# Antibody Fv variants against 4a-hydroxytetrahydrobiopterin dehydratase

Target, 4a-hydroxytetrahydrobiopterin dehydratase: MPGATKLTTQQVATMIASRTPKWTQVGAAEKISRNFKFRNFNEAFGFMTRVALYAEKADHHPNWYNVYNKVDVELSTHDAGGVTEKDFSLAEKMDKIAETMGQ

Starting Fv, with heavy (HC) and light (LC) chains each numbered sequentially: VH: QVQLVQSGAEVKKPGASVKVSCKASGYTFTSYRMHWVRQAPGQGLEWMGYIRPKSGDTKYNEKFRGKATMTSDTSASTAYMELSSLRSDDTAVYYCARFNFMIMGLDYWGQGTTVTVSS VL: DIVMTQSPSTLSASVGDRVTITCKASQDILDELAWYQQKPGKAPKLLISDAFKLASGVPSRFSGSGSGTEFTLTISSLQPDDFATYFCQQDFLDPWTFGQGTKLEIK

Modelled complex:
């Protein structure tokens, strides 16, 4: 599994600060998370659809939950037992897509 | 050291088939998608599709569906592409290239295999 | 299919020049664009991914910018080794497509 080495707690904190400052570390480098809120369901689902295109290309898919205008996301790399570079790459893309949608 | 080594040049008559191989070394073959890209003489690059060696799943550019068949042999760390019912406009250099999802690009390419179709 | 259009088709420049190659996408592709360099008789080489990320081992004189539908590749100070053809490529939607190429010739 390429580049799928679990990051340390300190490495996760550093990458959050530099790459995904709106995300939160969960546990000792076990997950990173962010909750998104959109204007309505169409925008939330549109966000999820755009993320899905990237996730399939990256072979890395989010653990997420949608109710109406909310999308709650947790990212981790199952085979590594925690957060890896894959999770930050996906988080960065999610942030960029949300930003284009006014978030 | 990542390396992709392709089989040698092929000269074929119309109607024949050809199978190009791409042997990978220096990395875990099953962890990356293998893409195929062609380049006709004097022309640009054309994406043909990919295979996921771990599962055998493929995706084809619809232009090449039915023309190209992509397979892999994980025990030999080798990807294959077979072209069927060759025509003169199948004359091209065919490349294999590894997709690195960590950087989101085709980061290592084979040297190319020239397939020439002539009567 | 997403059409990628490069300009110029051919560019002549001198060693030391700053050169810029433009790539336009027929629809919004966010930042999902790569640049490749190809020398005669050789396979393409990845230069830049995600519009701006420099690939490992690529000299810092190469840079990329843009988002949406318009992207640029810049070589800040042209070197003899940069004589090649350059391709942009979108990986936003299948089928992935390449621009027609820009041939950079050294005066």

All structures and binding outcomes here were computed, and none was measured experimentally.

## CDR-H3 and the contacts around target Lys57

Step 1. For the HC Phe101→Leu variant, predicted binding was essentially unchanged. The phenylalanine, in CDR-H3, had rested against target Ala58 and Lys86, while leucine lay against Ala58 and Asp59. The ring seemed to offer little over a smaller hydrophobic group, and the starting design remained the running best.

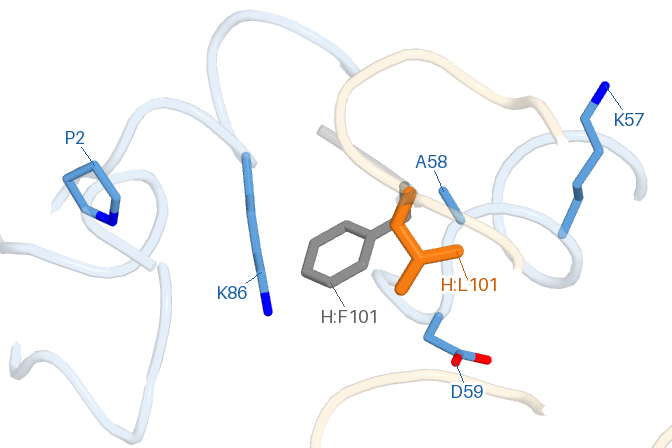
HC Phe101→Leu, with the old side chain in gray, the new one in orange, and target residues including Ala58, Asp59 and Lys86 in blue. Only one of the repeated predictions is pictured each time, with dashes for its possible hydrogen bonds; some don't hold up in repeat predictions, and the text doesn't count them.

Step 2. With HC Ser31→Asp + LC Asp91→Asn, modelled binding stayed level with the running best, and neither mutation was kept. In CDR-H1, position 31 shifted its contact from target Met1 to Pro2. In CDR-L3, asparagine replaced the salt bridge to target Lys57 with a hydrogen bond, preserving the packing and backbone hydrogen bond. HC Arg33 also gained a hydrogen bond to the backbone of target Glu56.

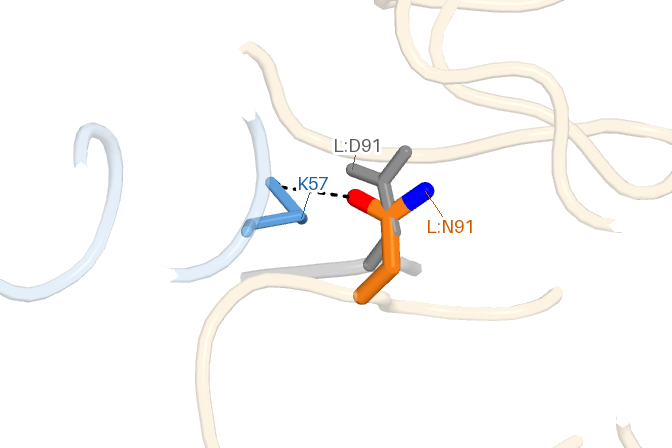
LC Asp91→Asn beside target Lys57.

Step 3. Once LC Asp91→Leu was introduced, the Fv became a weaker binder in the prediction, so the mutation was dropped. Aspartate had paired with the charge of target Lys57, whose amino group a leucine side chain cannot hydrogen bond to. That was a plausible cause, although the variant could not be placed reliably on the target.

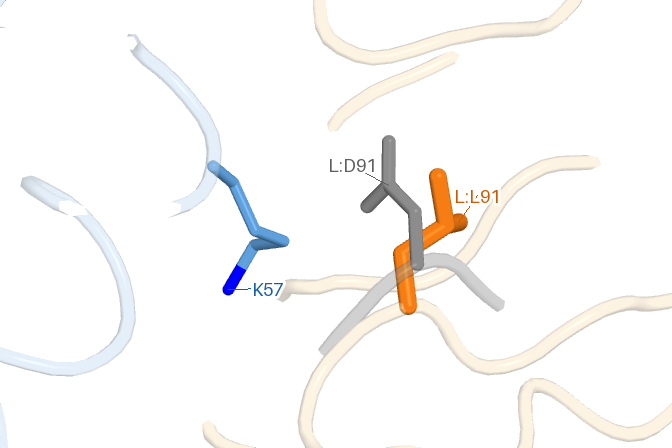
LC Asp91→Leu with target Lys57.

## The light-chain loops and the target's lysines

Step 4. In the LC Asp31→Pro + LC Asp50→Glu variant, predicted recognition of the target was intact, and the running best stood. Proline in CDR-L1 gave up salt bridges to target Lys93 and Lys96. In CDR-L2, the longer glutamate formed a salt bridge with Lys93, which aspartate had only grazed. The gain may have offset the loss.

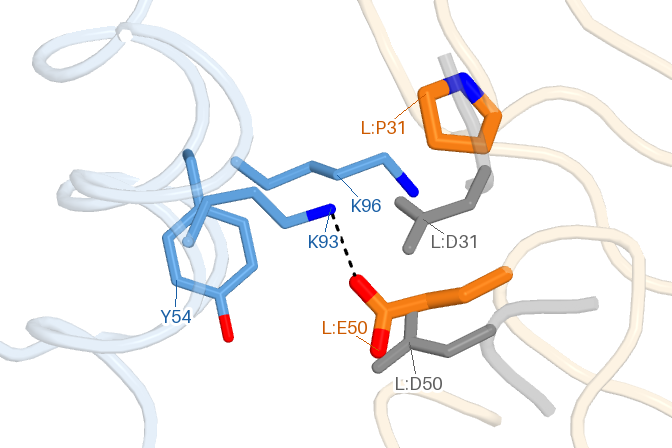
LC Asp31→Pro + LC Asp50→Glu near target Tyr54, Lys93 and Lys96.

Step 5. For the LC Trp96→Leu variant, predicted binding deteriorated sharply, and tryptophan was retained. Its ring, in CDR-L3, had lain against target Lys57. No dependable structure emerged for the variant, but a broad aromatic face suits the long lysine side chain, and leucine probably could not cover it as well.

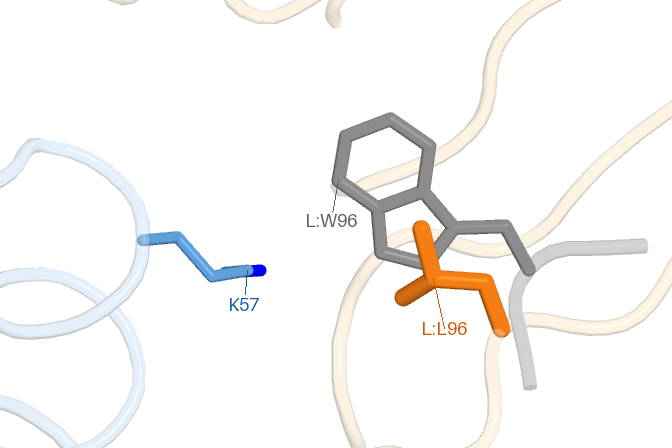
LC Trp96→Leu with target Lys57.

Step 6. With HC Ile103→Glu + LC Glu32→Trp, computed binding fell far below the running best, and the pair was discarded. HC Ile103 had made no consistent target contact, whereas LC Glu32 had formed salt bridges with target Lys57 and Lys93. Replacing that acid with a bulky ring was a likely cost, but the binding geometry was uncertain and the mutations were not tested separately.

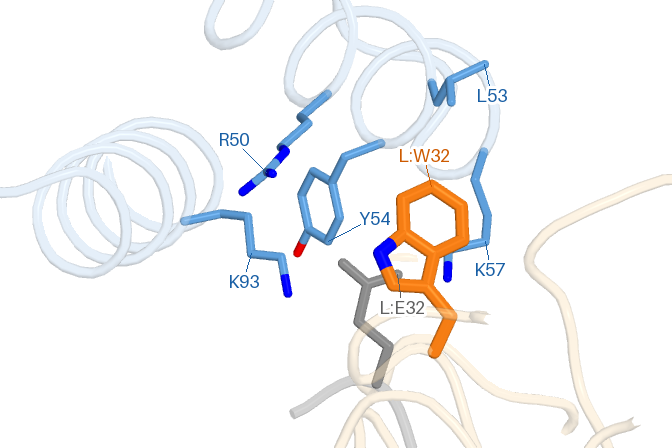
LC Glu32→Trp among target Arg50, Leu53, Tyr54, Lys57 and Lys93.

## The CDR3 loops and the target's N-terminus

Step 7. Once HC Phe101→Asp was introduced, the Fv became a much tighter predicted binder and the new running best. Aspartate kept the contact with target Ala58 and made a salt bridge to Lys86, where phenylalanine had only packed. This pairing apparently outweighed any repulsion from the nearby target Asp59.

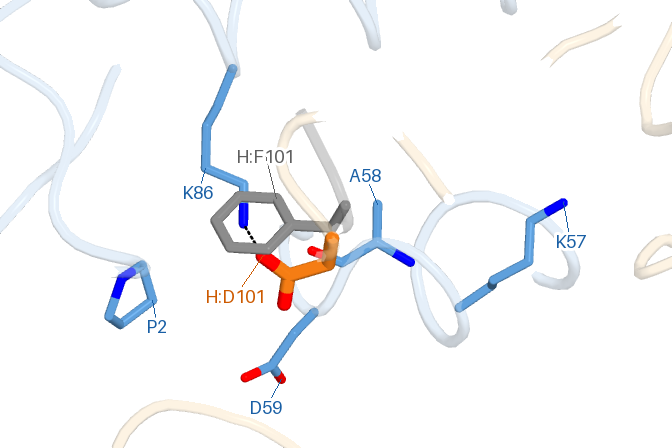
HC Phe101→Asp near target Ala58, Asp59 and Lys86.

Step 8. In the LC Asp91→Asn variant of this design, modelled recognition was about the same, and the mutation was not carried forward. A hydrogen bond again stood in for the salt bridge to target Lys57. HC Arg52 gained a hydrogen bond to the backbone of target Glu56, while HC Arg33 lost its bond to the Lys57 backbone. Set against the leucine result, this suggested that polarity mattered more than charge at LC 91.

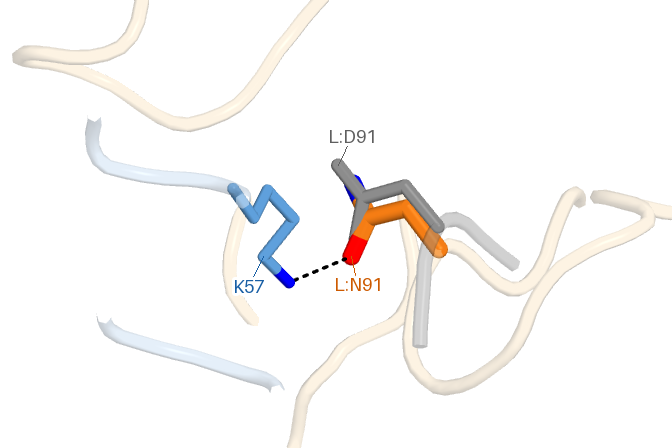
LC Asp91→Asn facing target Lys57.

Step 9. For the HC Ser31→Trp + LC Phe92→Tyr variant, predicted binding improved, and both mutations entered the running best. Serine had made no lasting target contact in the preceding design, whereas tryptophan lay against target Met1 and Pro2. LC Tyr92 met target Leu53 as phenylalanine had, and HC Arg33 gained packing against target Lys57. Covering the nonpolar N-terminal side chains plausibly helped, though this step could not apportion the credit.

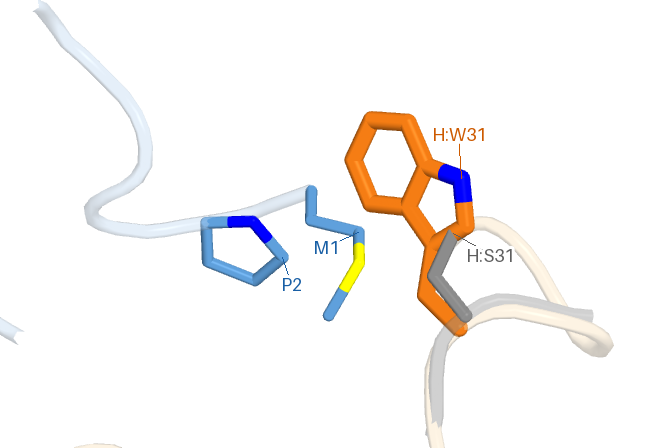
HC Ser31→Trp beside target Met1 and Pro2.

## The acidic residues of CDR-L1 and CDR-L3

Step 10. With LC Asp31→Gly + LC Asp91→Ile, computed binding deteriorated relative to the running best, and neither was kept. Glycine lost the salt bridges to target Lys93 and Lys96, although the backbone of LC Leu30 gained a hydrogen bond to Lys93. Isoleucine retained the packing and backbone hydrogen bond with target Lys57 but offered its charge no partner. HC Phe99 also lost contact with Lys57, and HC Arg33 its bond to that residue's backbone. Either mutation could have contributed.

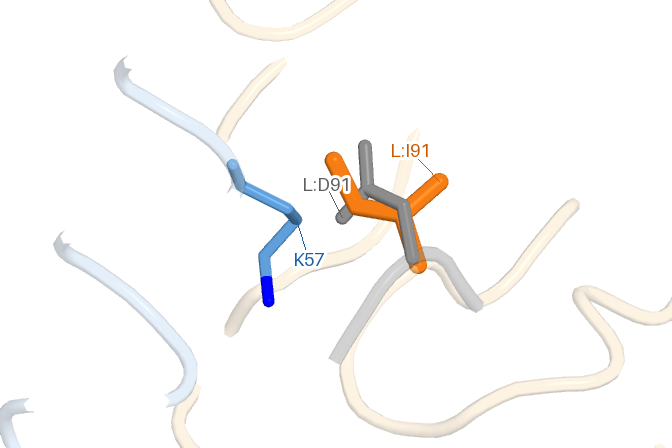
LC Asp91→Ile beside target Lys57.

Step 11. Once LC Asp91→Asn was introduced, the Fv was predicted to bind neither more tightly nor more weakly, so aspartate stayed. The amide hydrogen bonded to target Lys57 in place of the salt bridge. HC Arg33 lost its packing and hydrogen bond with that lysine, at no evident net cost.

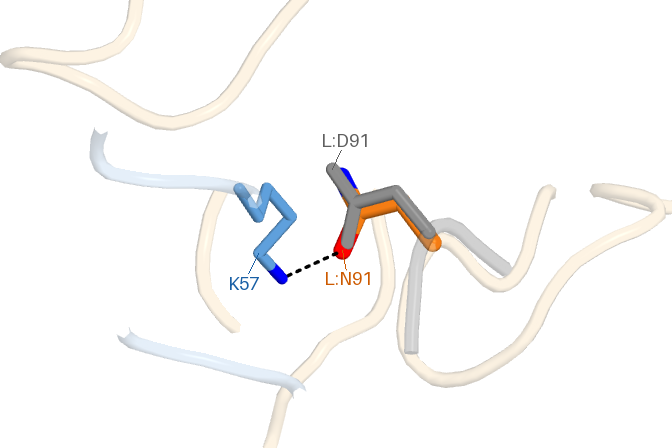
LC Asp91→Asn next to target Lys57.

Step 12. In the LC Glu32→Phe + LC Asp91→Asn variant, predicted recognition was far poorer, and the pair was rejected. Both acids had formed salt bridges with target Lys57, and Glu32 with target Lys93 too; the new contacts could not be established. Since asparagine alone had just been tolerated, the likely cause was phenylalanine, either by itself or because the pair removed too much negative charge around Lys57.

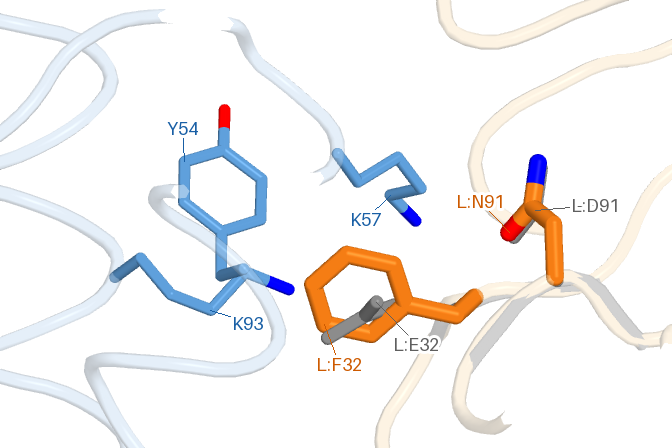
LC Glu32→Phe + LC Asp91→Asn, superimposed on the earlier design's pose, with target Tyr54, Lys57 and Lys93.

## The heavy-chain loops

Step 13. For the HC Arg52→Lys + HC Asp101→Tyr variant, predicted binding improved, making it the running best. Lysine in CDR-H2 preserved the salt bridges to target Glu56 and Asp59. Tyrosine gave up the salt bridge to target Lys86 but removed the like charge beside Asp59, packed against Met1 and Lys86, and hydrogen bonded to the Pro2 backbone.

HC Arg33 gained salt bridges with target Glu56 and Asp59, and its hydrogen bond moved from the backbone of Lys57 to that of Glu56. Together, the gains apparently outweighed lost packing of HC Tyr32 on target Pro2 and HC Met102 on target Lys86, though neither mutation was isolated.

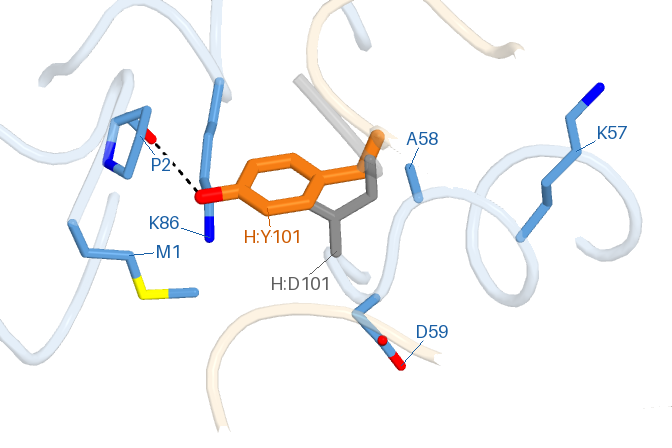
HC Asp101→Tyr near target Met1, Pro2, Asp59 and Lys86.

Step 14. With HC Tyr101→Asp + HC Met104→Ser, modelled binding dropped far below the running best, which was retained. Methionine had lain across target Tyr54, Lys57 and Ala58, while the short serine scarcely reached Tyr54 and Lys57. Aspartate recovered its salt bridge to target Lys86 but left the N-terminus, and HC Arg33 lost its salt bridges. New contacts of HC Met102 with target Glu85 and LC Asp50 with target Lys93 did not compensate. Since aspartate had served well earlier, lost methionine packing probably contributed, but the effects were not separated.

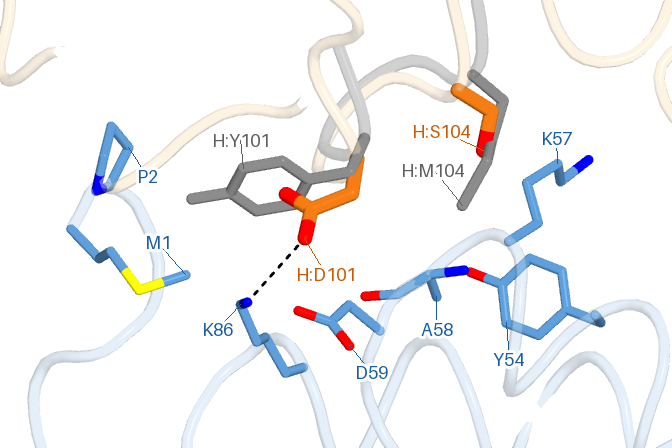
HC Tyr101→Asp + HC Met104→Ser near target Met1, Pro2, Tyr54, Lys57, Ala58 and Lys86.

Step 15. Once HC Trp31→Thr was introduced, the Fv became a much weaker predicted binder, and tryptophan stayed. The ring had covered target Met1 and Pro2, whereas threonine only brushed Pro2. HC Tyr101 gained contact with target Ala58 but lost its hydrogen bond to Pro2, and HC Lys52 lost its salt bridge to target Asp59. The large ring therefore seemed to support neighbouring contacts as well as its own.

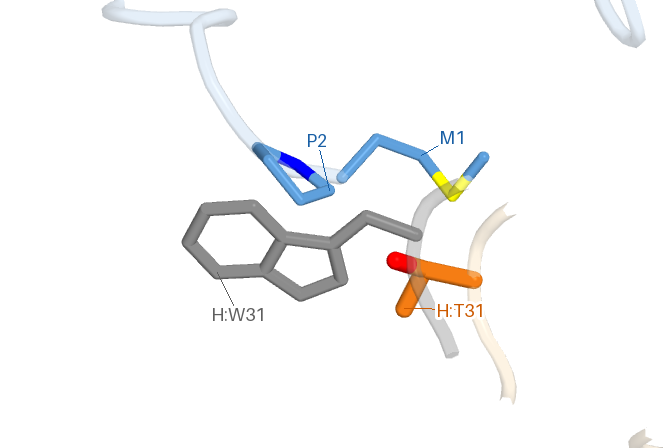
HC Trp31→Thr beside target Met1 and Pro2.

## The whole interface

The best design overall came from step 13 and was predicted to bind far better than the start. It carried HC Ser31→Trp + HC Arg52→Lys + HC Phe101→Tyr + LC Phe92→Tyr.

Final Fv: VH: QVQLVQSGAEVKKPGASVKVSCKASGYTFTWYRMHWVRQAPGQGLEWMGYIKPKSGDTKYNEKFRGKATMTSDTSASTAYMELSSLRSDDTAVYYCARFNYMIMGLDYWGQGTTVTVSS VL: DIVMTQSPSTLSASVGDRVTITCKASQDILDELAWYQQKPGKAPKLLISDAFKLASGVPSRFSGSGSGTEFTLTISSLQPDDFATYFCQQDYLDPWTFGQGTKLEIK

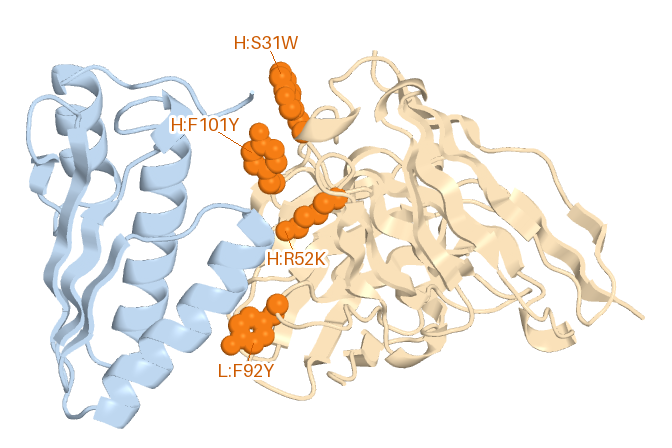
The final complex, with the target in pale blue, the binder in pale orange, and side chains that differ from the start as orange spheres.

The predictions favored surrounding target Lys57 with both packing and polar partners: tryptophan at LC 96, glutamate at LC 32, and aspartate or asparagine at LC 91, alongside HC Phe99 and Met104. On either side, charges were complementary. LC Asp31 and Glu32 faced the target's Lys93 and Lys96 patch, although Asp31 could be replaced when LC Glu50 was present, and HC Arg33 and Lys52 faced target Glu56 and Asp59. LC Tyr92 and Leu93 covered target Leu53.

Near the target's N-terminus, the predictions favored a large aromatic residue at HC 31 and a side chain capable of a polar contact at HC 101, either aspartate or, better still, tyrosine in combination with HC Lys52. They disfavored aliphatic residues at LC 91 and smaller replacements for HC Trp31 or LC Trp96. On the evidence of paired mutations, aromatic residues at LC 32 and a short polar residue at HC 104 were also best avoided.